Client: The target is a carbohydrate-binding family 9-like protein from Bacillota: MKYTLRANSGEKADRLTTLEIKEEEGGLRLYYSAYDSSFYSPFKEDNEPIYDGCVVEIFFSPDGNENEYFEYEFSPGGLVWAGKIRHENGRRLTEMLDPRVPHEVRREGNNYFVEAFIPVEYAAGKSKFNAFRIERNGADSPYLLYAVFPTLCDTFHVPSKLAALG

My starting design is an 85-residue minibinder: RLSRAARRRRFRRRLRRRFRQSLRHRGLDGDLQEALRHLTWANKALAAETAEEDPDFEDPLDDRFLARFAERYGSPDGLRRLAAE

How does it sit?

Consultant: Two helices and their connecting loop meet the target. On helix 1, binder R26 pairs with target E71 and E73. On helix 2, binder W41 rests against target P42, F43, E48 and P49. Every structure and binding outcome here is a computed prediction, not a measurement.

Client: Binder H25 touches target Y51, I134 and Y143. Are H to W at position 25 and W to N at position 41 tolerated without loss of affinity?

Consultant: No, predicted affinity falls sharply. No reliable pose emerges, perhaps because tryptophan crowds one site while asparagine leaves the other uncovered.

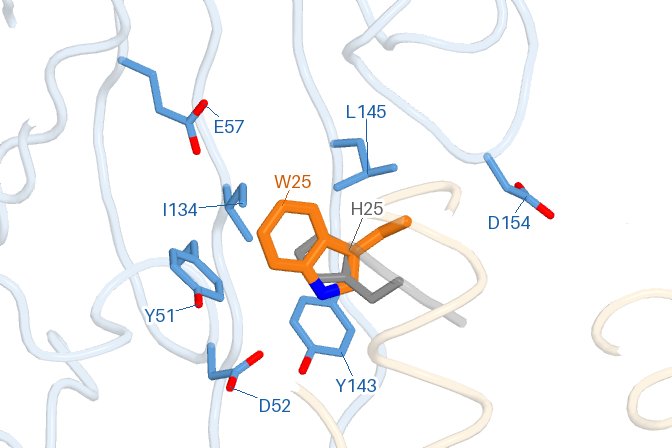
H to W at position 25 near target Y51 and Y143, with the old side chain gray, the new orange and target residues blue. Each close-up shows one of several predicted models, with close polar atoms joined by dashes; the text goes by what most predictions agree on, which may be fewer bonds.

Client: Binder E34 contacts target Y51, R92 and T94; binder R37 touches target M96. Give me a call on E to P at position 34 with R to Y at position 37: keep, cut, or indifferent?

Consultant: Cut; predicted binding worsens greatly. The candidate has no dependable placement, and proline may disrupt helix 2.

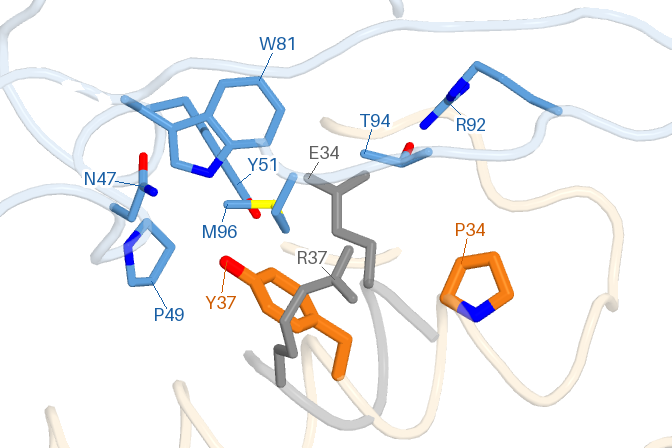
E to P at position 34 and R to Y at position 37, near target Y51 and M96.

Client: Binder R18 pairs with target D140, and binder Q21 hydrogen-bonds to target R136. Should I expect R to H at position 18 and Q to H at position 21 to boost binding?

Consultant: No, expect a steep decline. The pose is uncertain; short, mostly neutral histidine probably replaces arginine's salt bridge poorly.

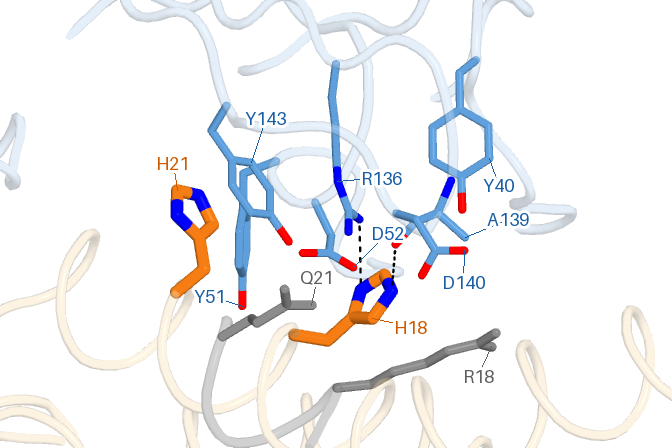
R to H at position 18 and Q to H at position 21, near target R136 and D140.

Client: Binder S22 and W41 hydrogen-bond to target D52 and E48, respectively. Characterise the outcome of S to H at position 22 with W to P at position 41.

Consultant: Severely impaired predicted binding, without a trustworthy pose. Proline removes the aromatic surface and may distort the helix.

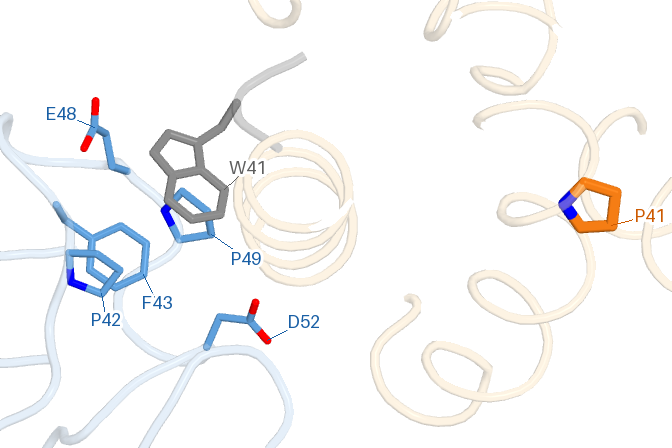
W to P at position 41, overlaid on the parent pose near target P42 and F43.

Client: Binder G30 grazes target R91 and R92; binder H38 lies against target P49 and Y51. Are G to V at position 30 and H to T at position 38 tolerated?

Consultant: Yes, and predicted affinity even improves. Binder V30's backbone hydrogen-bonds to target R91, while binder T38 only brushes target Y51. A stiffer loop or reduced crowding could explain it. Both mutations enter the parent sequence, on which further candidates build.

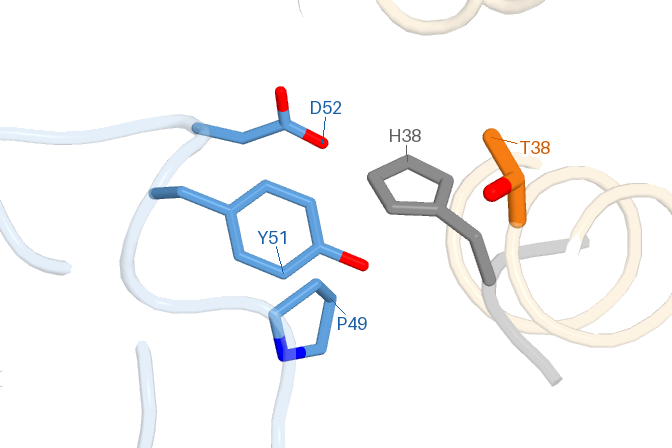
H to T at position 38, near target P49 and Y51.

Client: Binder Q21 bonds to target R136; binder D31 contacts target R92 and L93. What is your call on Q to L at position 21 with D to E at position 31?

Consultant: Indifferent; predicted binding is about flat, so the parent sequence stays. Binder E31 preserves the loop contacts, while L21 loses the hydrogen bond, suggesting that bond is dispensable.

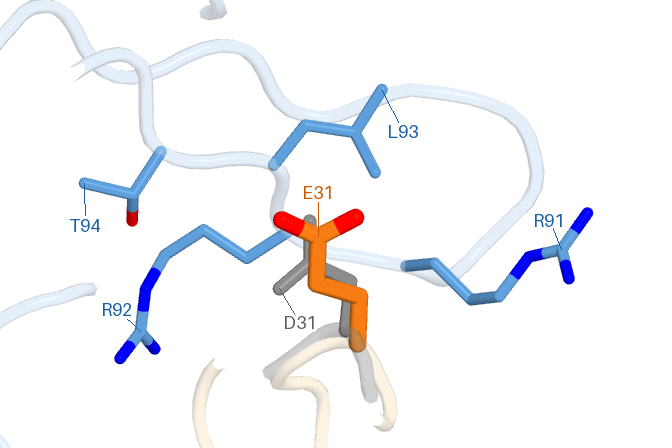
D to E at position 31, near target R92 and L93.

Client: Binder H25 now contacts target I134, Y143, D154, T155 and F156; binder A42 has no lasting contact. Should I expect a boost from H to N at position 25 with A to I at position 42?

Consultant: Yes, a boost is predicted. Binder N25 hydrogen-bonds to target Y51's backbone and retains target Y143 and T155, while binder I42 skims target D52. The compact amide may fit better, though neither mutation is isolated. Both join the parent sequence.

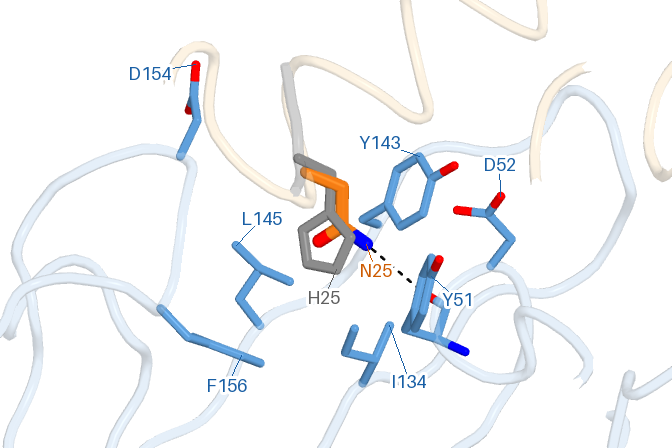
H to N at position 25, near target Y51 and Y143.

Client: Binder R17 pairs with target D140; binder T38 now touches target P49 and hydrogen-bonds to target Y51. Characterise R to I at position 17 with T to V at position 38.

Consultant: Greatly impaired binding is predicted. The binder shifts, and neither new residue holds a contact, plausibly because the charge and hydroxyl are gone.

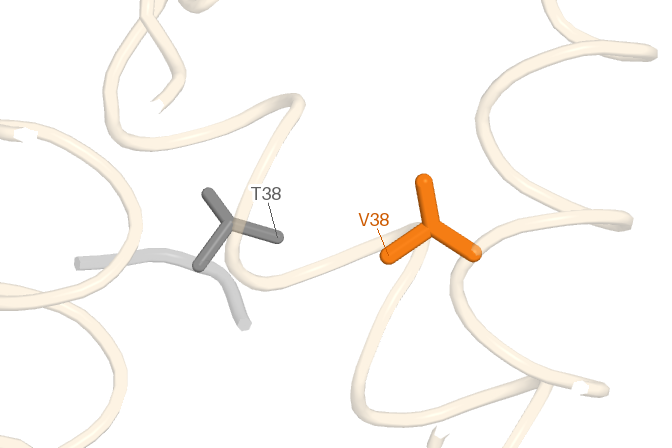
T to V at position 38, with the parent overlaid on the candidate's pose.

Client: Binder D31 lies along target R92, L93 and T94; binder W41 covers the patch around target F43. Are D to Y at position 31 and W to I at position 41 tolerated?

Consultant: No, much of the predicted affinity is lost. With no convincing pose, I can only infer that isoleucine may not replace tryptophan's broad ring and hydrogen bond.

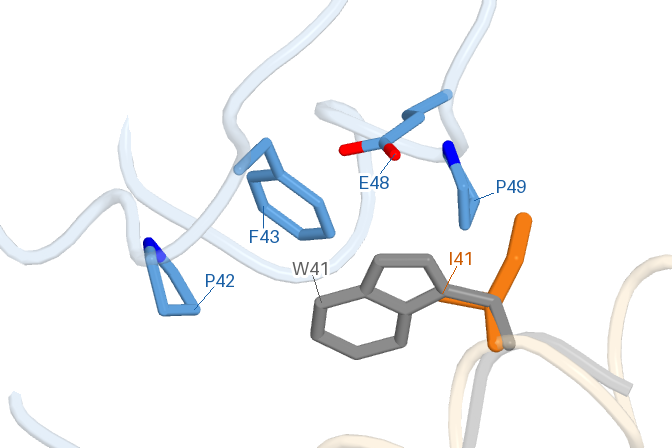
W to I at position 41, overlaid on the parent pose near target F43 and E48.

Client: Binder N25 contacts target Y51, Y143 and T155; binder R26 bonds to target E71, E73 and H157. Your call on N to R at position 25 with R to H at position 26?

Consultant: Cut; modelled binding is far weaker. Binder R25 lies against target Y143, L145 and F156, but binder H26 loses both salt bridges, a likely cause.

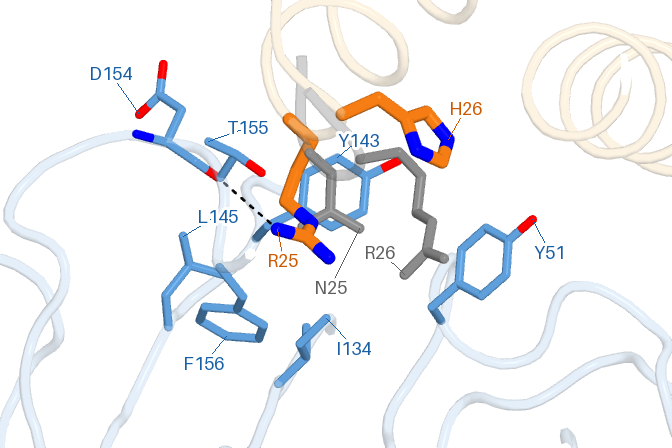
N to R at position 25 and R to H at position 26, near target Y51 and F156.

Client: Binder R26 pairs with the target glutamates, and binder R37 touches target M96. Should R to E at position 26 with R to I at position 37 boost binding?

Consultant: No, expect a large decline. No credible pose appears, and the target glutamates would probably repel another acid.

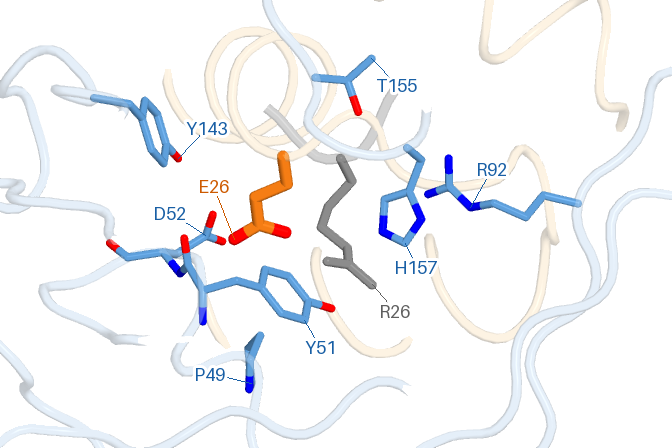
R to E at position 26, overlaid on the parent pose near target Y51 and H157.

Client: Binder N25 and T38 both hydrogen-bond to target Y51. Characterise N to H at position 25 with T to R at position 38.

Consultant: Heavily impaired predicted binding. Binder H25 keeps its bond, and binder R38 gains a salt bridge to target D52, so these contacts don't explain it. Losses elsewhere, with target Y51, R92 and T94, may contribute.

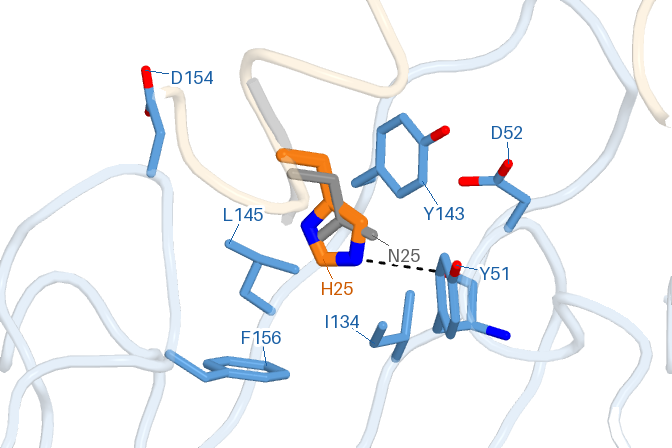
N to H at position 25, near target Y51 and I134.

Client: Binder E34 hydrogen-bonds to target Y51 and T94; binder R37 meets target M96. Are E to L at position 34 and R to M at position 37 tolerated?

Consultant: No, computed affinity drops steeply. Binder L34 reaches target W81, and binder M37 grazes target N47 and M96. That probably cannot repay the lost hydrogen bonds and loop packing.

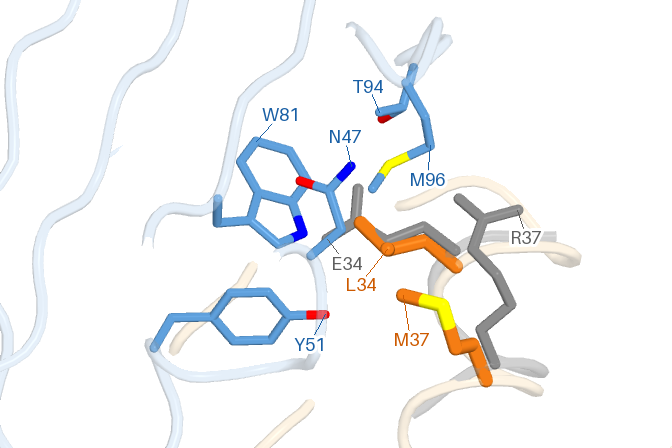
E to L at position 34 and R to M at position 37, near target W81 and M96.

Client: Binder R17 pairs with target D140, and binder R26 with target E71 and E73. Your call on R to V at position 17 with R to F at position 26?

Consultant: Cut; predicted binding is much worse, with the placement unresolved. Nonpolar side chains likely leave those target acids without partners.

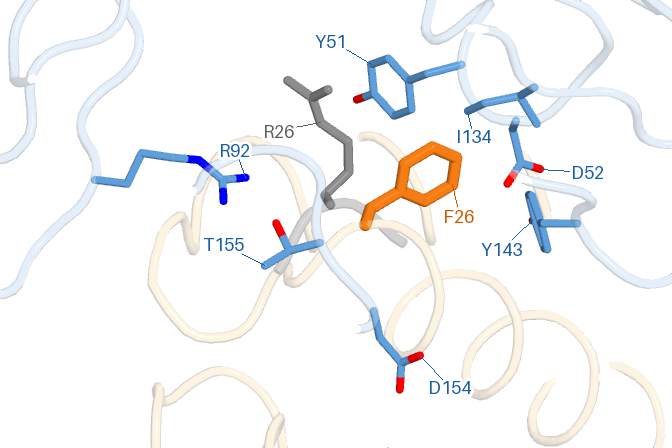
R to F at position 26, near target Y51 and R92.

Client: Binder R24 only brushes target D154 and T155, while binder R26 holds its salt bridges. Should R to A at position 24 with R to F at position 26 boost binding?

Consultant: No, expect a major decline, again without a reliable pose. The shared phenylalanine is the natural suspect, though it never appears alone.

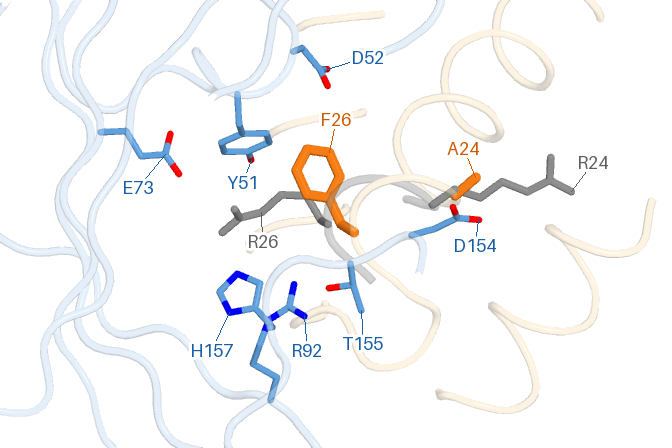
R to A at position 24 and R to F at position 26, near target E73 and T155.

Client: Binder N25 bonds to target Y51's backbone; binder G27 skims target R92 and T155. Characterise N to L at position 25 with G to N at position 27.

Consultant: Strongly impaired predicted binding, and no clear placement. Leucine's side chain cannot hydrogen-bond, and the turn may need glycine's flexibility.

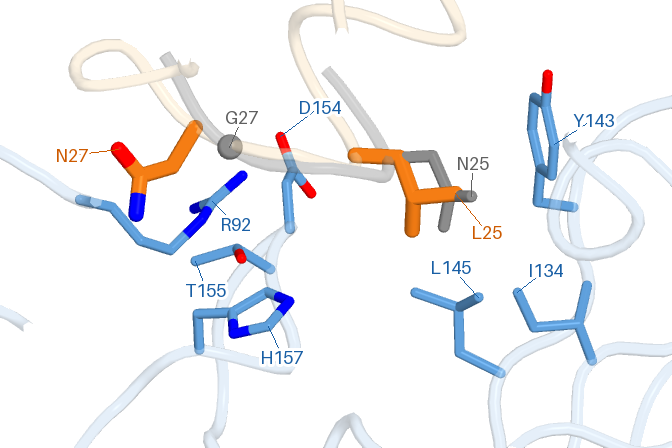
N to L at position 25 and G to N at position 27, near target Y143 and T155.

Client: Binder Q21 bonds to target R136; binder D29 holds target R92 through backbone and charge. Are Q to I at position 21 and D to R at position 29 tolerated?

Consultant: No, predicted affinity plunges, and the pose is uncertain. Since position 21 accepts leucine in an earlier candidate, repulsion between binder R29 and target R92 seems the likelier cause.

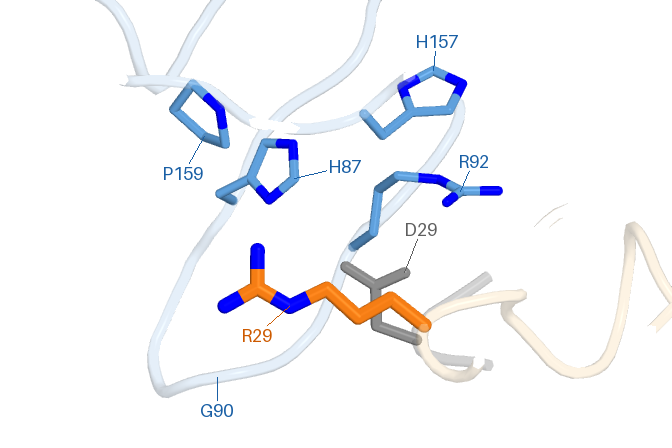
D to R at position 29, near target H87 and R92.

Client: Which design is best overall?

Consultant: The one carrying H to N at position 25, G to V at position 30, H to T at position 38 and A to I at position 42: RLSRAARRRRFRRRLRRRFRQSLRNRGLDVDLQEALRTLTWINKALAAETAEEDPDFEDPLDDRFLARFAERYGSPDGLRRLAAE

It is predicted to bind far better than the start, with a confidently modelled interface.

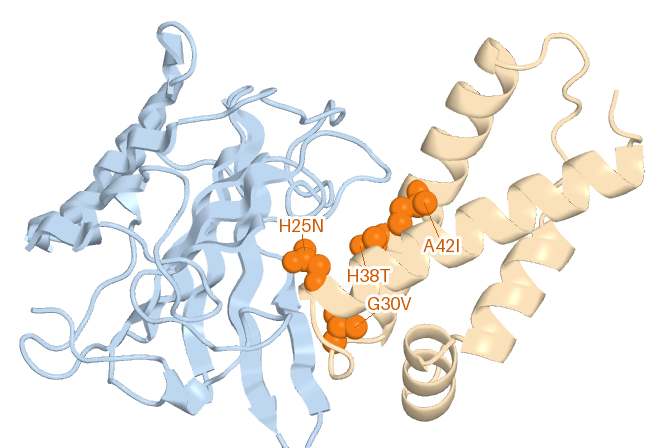
The final complex, with the target pale blue, the binder pale orange and mutated side chains as orange spheres.

Client: What does this target want from a binder?

Consultant: The predictions favor arginine at binder position 26 for target E71 and E73, arginines at 17 and 18 for target D140, and tryptophan at 41 for the patch around target F43. Around target Y51, they favor hydrogen-bonding side chains: binder N25, E34 and T38. The binder's D29, V30 and D31 loop follows the target strand from R92 to T94, while binder position 21 looks more forgiving.

They disfavor removing or reversing those charges, putting proline in helix 2, and trading the polar contacts around target Y51 for greasy or bulky ones. Because the mutations come in pairs, each single-position preference remains an inference.